Interviewer: The target is a Cytophagales protein containing a ribosome recycling factor domain, possibly shown here as that domain alone. Its sequence is: MTRRLNLSKQAKNEAEEGKISIRNARKDANDQLKKLQKEGTAEDDVKRAEEKVQALTDGYVKKIDEILEQKEKEIMTV

The starting design, a 92-residue minibinder, is: MPTREERLREEVERLESNLELLQPIYNALKAERRPALDEAREALRRGERGEAVIIVIAFLIFYFSVRRNMRRLRRRIRRRKRELERARRRAR

Predicted structure:
Amino acid sequence: MTRRLNLSKQAKNEAEEGKISIRNARKDANDQLKKLQKEGTAEDDVKRAEEKVQALTDGYVKKIDEILEQKEKEIMTV
Amino acid sequence: MPTREERLREEVERLESNLELLQPIYNALKAERRPALDEAREALRRGERGEAVIIVIAFLIFYFSVRRNMRRLRRRIRRRKRELERARRRAR
């Protein structure tokens, strides 16, 4: 039985679901920043905030990949 | 041909694995609250008041969106564990 391969495949799917959650947070943040722009917030300030949100997204997507790599090692060595 | 018990057990395991992946992310975001305020304070020192406010707002929106996803996931895990327990009590 290839139970360890199935657990590794499941871990990859779960990491992808985690990345989707992080990208949804980016979308929510960008939507609210667009509202603030319509309400008079300076365009340059909105762009800087969108850059911050993107940096947060990229950092935590990378962190998910690191966690997945560690989890795959644990599945395969046990 | 998985049984209902087997399907519920697998779903609980999948959901708990998602929580394990997201929990360190959420903990890191909680820890970033103070550094985000410090970054905003630095922007204020440079006279960039608009930037300071937007940095805090962007961080808080992102943080609460992740927090909401974590709370939804925890509720789903509790629900499926109760269903699994009921399925186990019925099995022979």

What is the site like?

Designer: It is a helical surface mixing nonpolar and charged side chains, and two binder helices lie against it. All structures and binding outcomes here are computed estimates, and none has been measured.

Interviewer: The binder's Glu32 grazes target Tyr60. Does Glu32Phe tighten or loosen binding?

Designer: Loosens it, by the look of the prediction. No reliable pose emerges, so the cause is unclear.

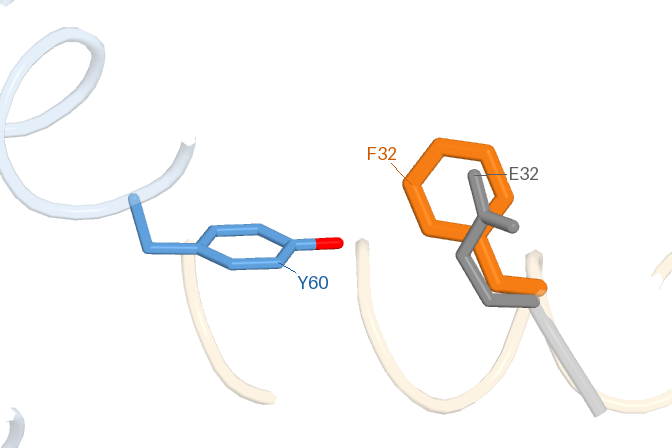
Glu32Phe near target Tyr60, with the old side chain gray, the new one orange and target residues blue. These views use one predicted model apiece and draw its polar contacts as dashes; the description keeps to bonds found in a majority of the models.

Interviewer: Is Glu32Leu, at that same spot, deleterious?

Designer: Yes, it is predicted to be, again without a trustworthy pose. This peripheral position may prefer a polar residue.

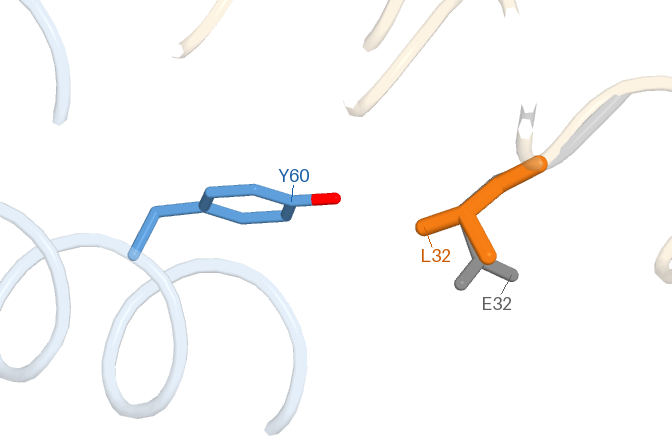
Glu32Leu near target Tyr60.

Interviewer: Ala58, on the binder's second helix, brushes target Ala29, Ala49 and Val53. Does Ala58Ile retain, exceed or fall short of the parent sequence's binding?

Designer: It retains it in the model. Isoleucine packs against Ala49 and Val53 for no clear gain, so the edit is not kept.

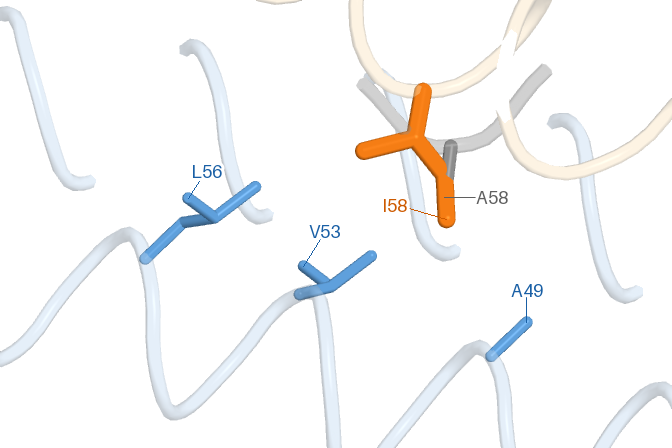
Ala58Ile with target Ala49, Val53 and Leu56.

Interviewer: Asn18, on the first helix, rests against target Glu14. What would you anticipate from Asn18Ile?

Designer: A large predicted improvement, making this mutant the parent sequence. Isoleucine reaches both Glu14 and Glu17. Glutamates have nonpolar stems beneath their charged tips, which it probably covers well.

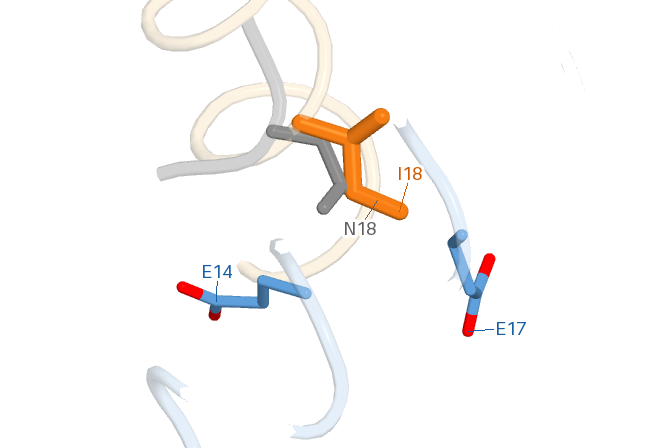
Asn18Ile with target Glu14 and Glu17.

Interviewer: Binder Leu21 contacts target Ala15 and Ile67, and Ser65 contacts target Ala25. How do Leu21Val and Ser65Val together affect complex formation?

Designer: It is predicted to be strongly disfavoured. Val21 shifts to Glu14 and Ile64, Val65 adds target Asp28 and Ala29, and binder Asn69 loses its hydrogen bond to the backbone of target Ser21. This mutant cannot separate the edits.

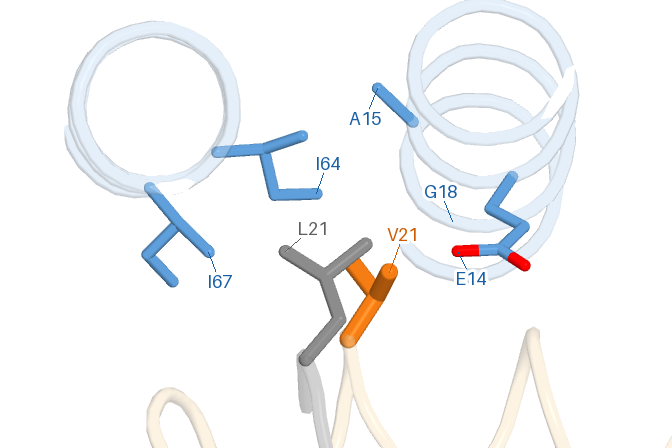
Leu21Val with target Glu14, Ala15, Ile64 and Ile67.

Interviewer: Binder Leu22 lies on target Gly18 and Ile22, and Phe62 on target Ala25, Leu56, Thr57 and Tyr60. Do Leu22Met and Phe62Met tighten or loosen binding?

Designer: They loosen it greatly in the model. Met22 keeps its partners, but Met62 gives up Thr57 and Tyr60. The missing ring may matter, though both edits could contribute.

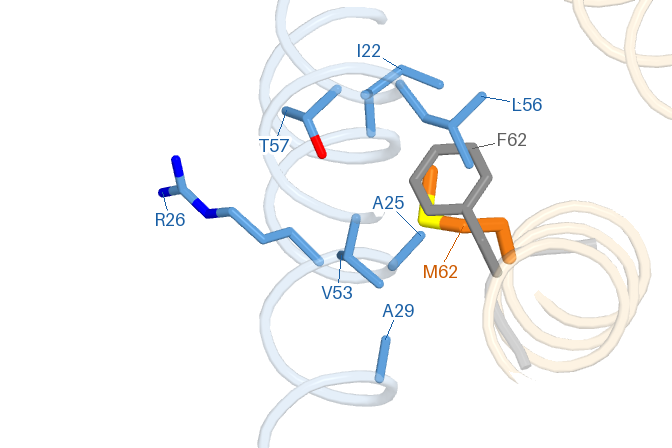
Phe62Met with target Ala25, Leu56 and Thr57.

Interviewer: Is Ser65Val alone, beside target Ala25, deleterious?

Designer: Yes, severely, the prediction says. Valine touches target Ala25 and Asp28, and Asn69's backbone bond disappears again. Branching close to the helix may disturb the local fit, which could account for the earlier pair's decline too.

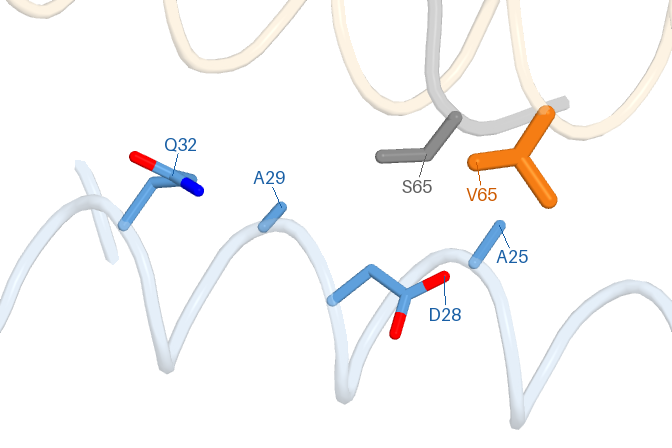
Ser65Val with target Ala25, Asp28, Ala29 and Gln32.

Interviewer: Binder Ser17 sits against target Glu14. How does Ser17Gly compare with the parent sequence?

Designer: It exceeds it in predicted binding and is carried forward. Glycine hardly meets Glu14, so no new contact explains the gain. Perhaps it lets neighbouring Ile18 settle better.

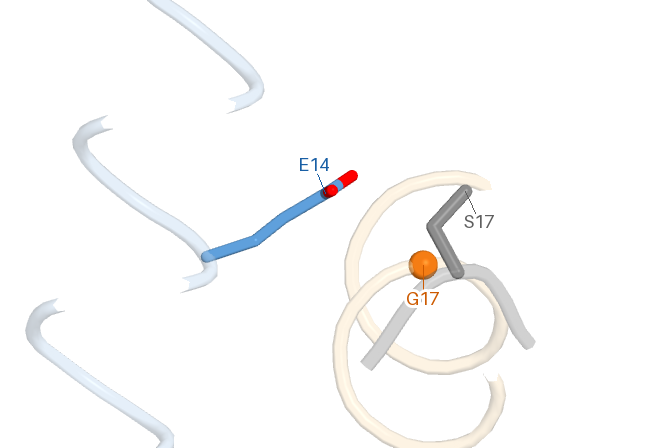
Ser17Gly with target Glu14.

Interviewer: Binder Ile18 covers target Glu14 and Glu17. What do you expect from Ile18Lys?

Designer: A steep predicted decline. Lysine packs only against Glu17 and forms no salt bridge, so it apparently sacrifices nonpolar coverage for nothing.

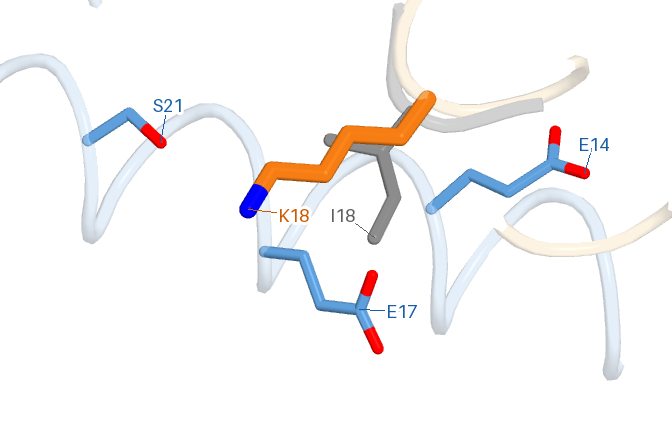
Ile18Lys with target Glu14, Glu17 and Ser21.

Interviewer: Binder Gly17 skims target Glu14, and Leu22 rests on target Gly18. What do Gly17Asp and Leu22Phe do to complex formation?

Designer: It is predicted to be heavily disfavoured, with no dependable pose. Aspartate might repel Glu14, or phenylalanine might crowd the interface.

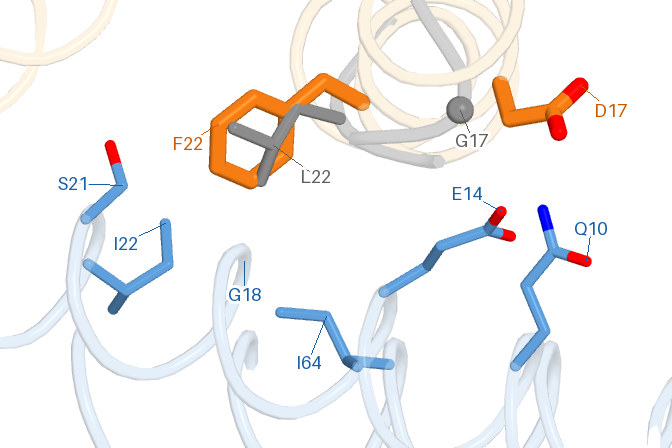
Gly17Asp and Leu22Phe with target Glu14, Gly18, Ser21 and Ile22.

Interviewer: Back to Ile18, over the target's two glutamates. Is binding tighter or looser with Ile18Arg?

Designer: Much looser, as modelled, even though arginine forms salt bridges with both. Exposed ion pairs compete with water, and here they seem worth less than isoleucine's packing.

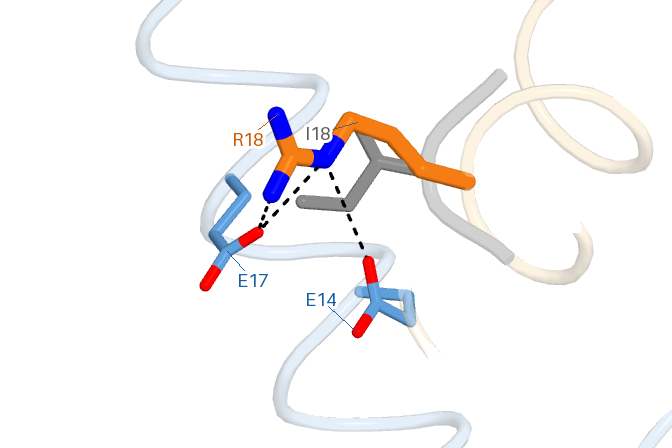
Ile18Arg with target Glu14 and Glu17.

Interviewer: Binder Phe62 spans target Ala25, Arg26, Leu56, Thr57 and Tyr60. Is Phe62Asp deleterious?

Designer: Yes, the predicted loss is large, and the binder cannot be placed with confidence. A short, charged side chain presumably cannot fill this largely nonpolar patch.

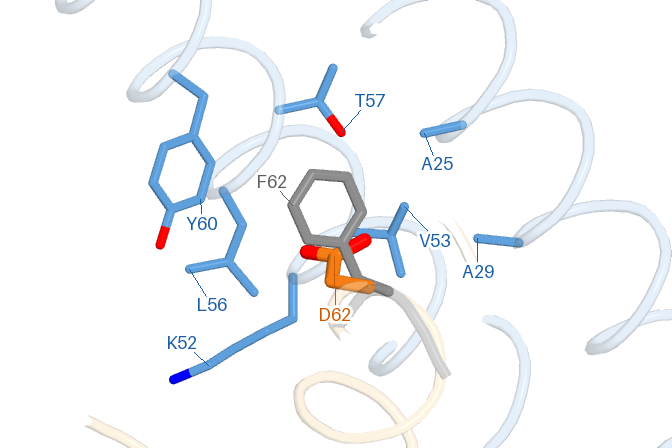
Phe62Asp with target Ala25, Leu56, Thr57 and Tyr60.

Interviewer: Binder Asn69 hydrogen-bonds to the backbone of target Ser21. Does Asn69Asp match, beat or trail the parent sequence?

Designer: It roughly matches it in predicted binding and is not adopted. Aspartate still hydrogen-bonds to Ser21, so a similarly sized polar residue seems to serve.

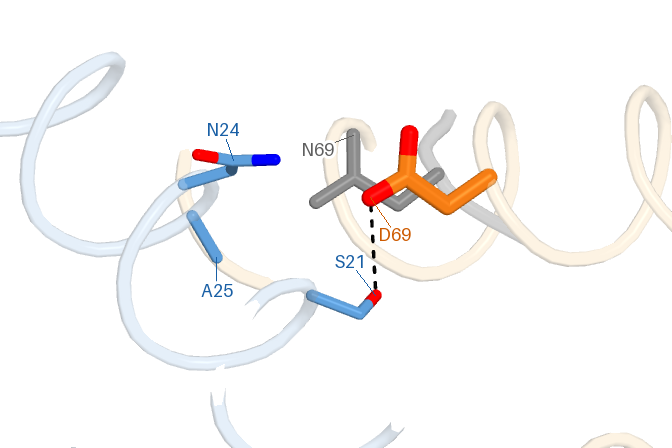
Asn69Asp with target Ser21, Asn24 and Ala25.

Interviewer: Binder Ala58 now packs against target Ala49. What would you anticipate from Ala58Val?

Designer: A sharp computed decline. Valine adds Lys52 and Val53, while binder Leu21 loses target Ile67. Size alone is no explanation, since the larger isoleucine is tolerated, albeit in an earlier parent sequence.

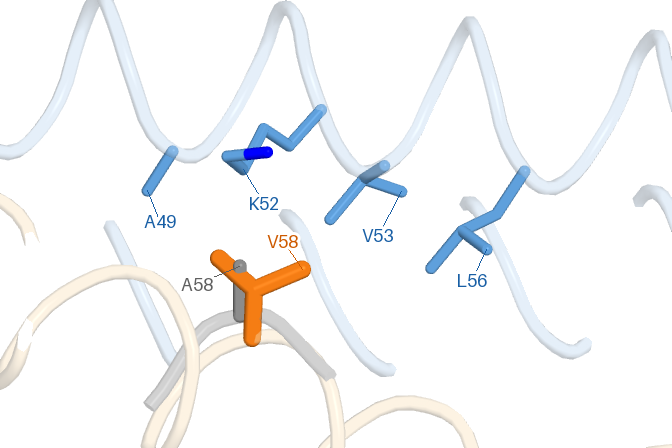
Ala58Val with target Ala49, Lys52, Val53 and Leu56.

Interviewer: Binder Ile18 lies across target Glu14 and Glu17, and Leu29 touches target Tyr60. How do Ile18Asn and Leu29Val affect complex formation?

Designer: The prediction strongly disfavours it. Val29 still reaches Tyr60, but Asn18 keeps only Glu17. Undoing the earlier gain at 18 is a likely cause, though valine's share is unknown.

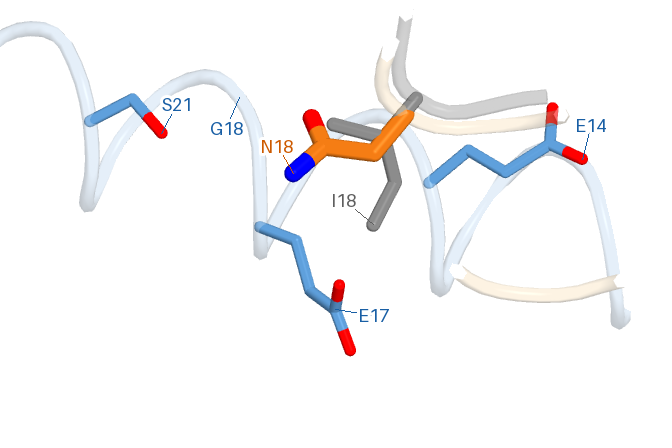
Ile18Asn with target Glu14, Glu17, Gly18 and Ser21.

Interviewer: Binder Leu22 meets target Gly18, and Asn69 bonds to target Ser21. Do Leu22Phe and Asn69Met tighten or loosen binding?

Designer: They loosen it considerably, going by the model. Phe22 spreads over Gly18, Ser21 and Ile22, while Met69 touches Ser21 without the hydrogen bond. Crowding or the lost bond could be responsible.

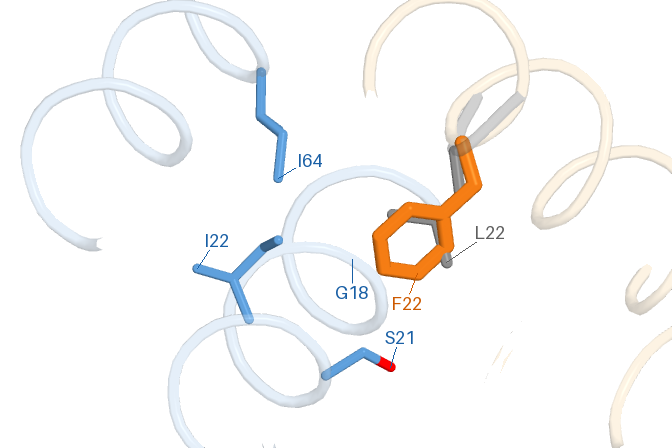
Leu22Phe with target Gly18, Ser21, Ile22 and Ile64.

Interviewer: Binder Ala28 grazes target Tyr60. Ser65 packs against target Ala25 and Asp28, hydrogen-bonding to the latter. Are Ala28Asp and Ser65His deleterious together?

Designer: No, they are predicted to be advantageous, and both join the parent sequence. The binder's new Asp28 packs against Tyr60, hydrogen-bonds to it and forms a salt bridge with target Lys63. His65 covers target Ala25, Asp28 and Ala29 and hydrogen-bonds to Gln32. Both plausibly help by combining packing with polar bonds, but neither is tested alone.

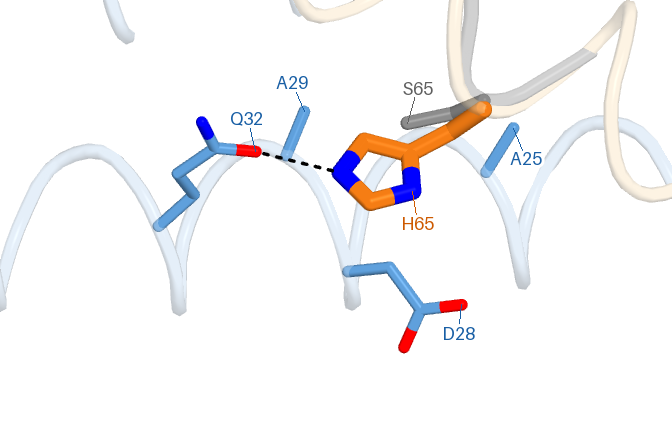
Ser65His with target Ala25, Asp28, Ala29 and Gln32.

Interviewer: Binder Pro24 only brushes target Lys63 and Ile67. Does Pro24Asp retain, exceed or fall short of the parent sequence's binding?

Designer: It falls far short in the prediction. Aspartate is just as distant, while binder Leu21 loses target Ala15 and Ile25 loses target Ile67. Replacing proline may alter how the first helix sits.

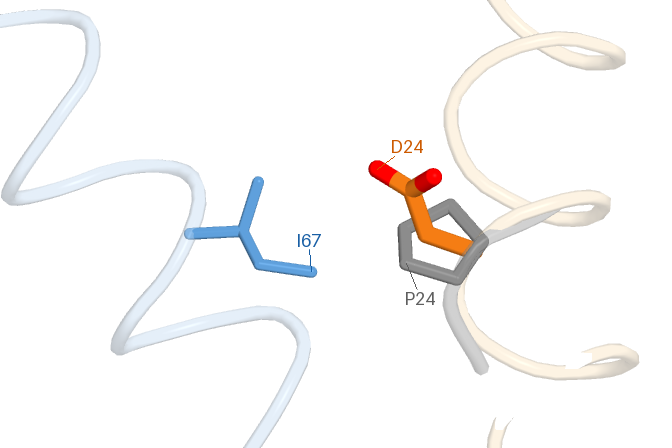
Pro24Asp near target Ile67.

Interviewer: Which design comes out best overall?

Designer: The one carrying Ser17Gly, Asn18Ile, Ala28Asp and Ser65His. It has a confidently modelled interface and far better predicted binding than the start. Its sequence is: MPTREERLREEVERLEGILELLQPIYNDLKAERRPALDEAREALRRGERGEAVIIVIAFLIFYFHVRRNMRRLRRRIRRRKRELERARRRAR

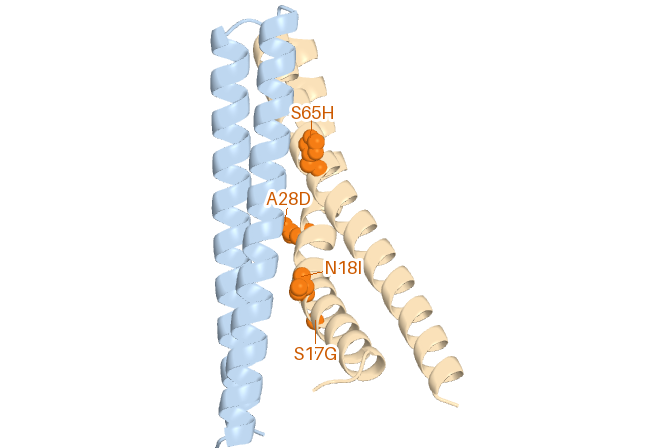
The final complex, with the target pale blue, the binder pale orange and side chains that differ from the start as orange spheres.

Interviewer: So what does this target want from a binder?

Designer: On the binder's first helix, the predictions favour isoleucine at 18 over the target's glutamate stems, with glycine at 17 and proline kept at 24. Leu21, Leu22, Ile25 and Leu29 supply nonpolar packing, from target Ala15 across to Tyr60 and Ile67. On the second helix, they favour phenylalanine at 62 for the patch around target Ala25 and Leu56, alanine at 58, and a small polar residue at 69 facing target Ser21. Aspartate at 28 and histidine at 65 are favoured as a pair, bonding to target Tyr60, Lys63 and Gln32.

They argue against positive charge at binder position 18, aspartate at 24 or 62, valine at 58 or 65, and leucine or phenylalanine at 32. Extra contacts or opposite charges alone do not ensure better predicted binding.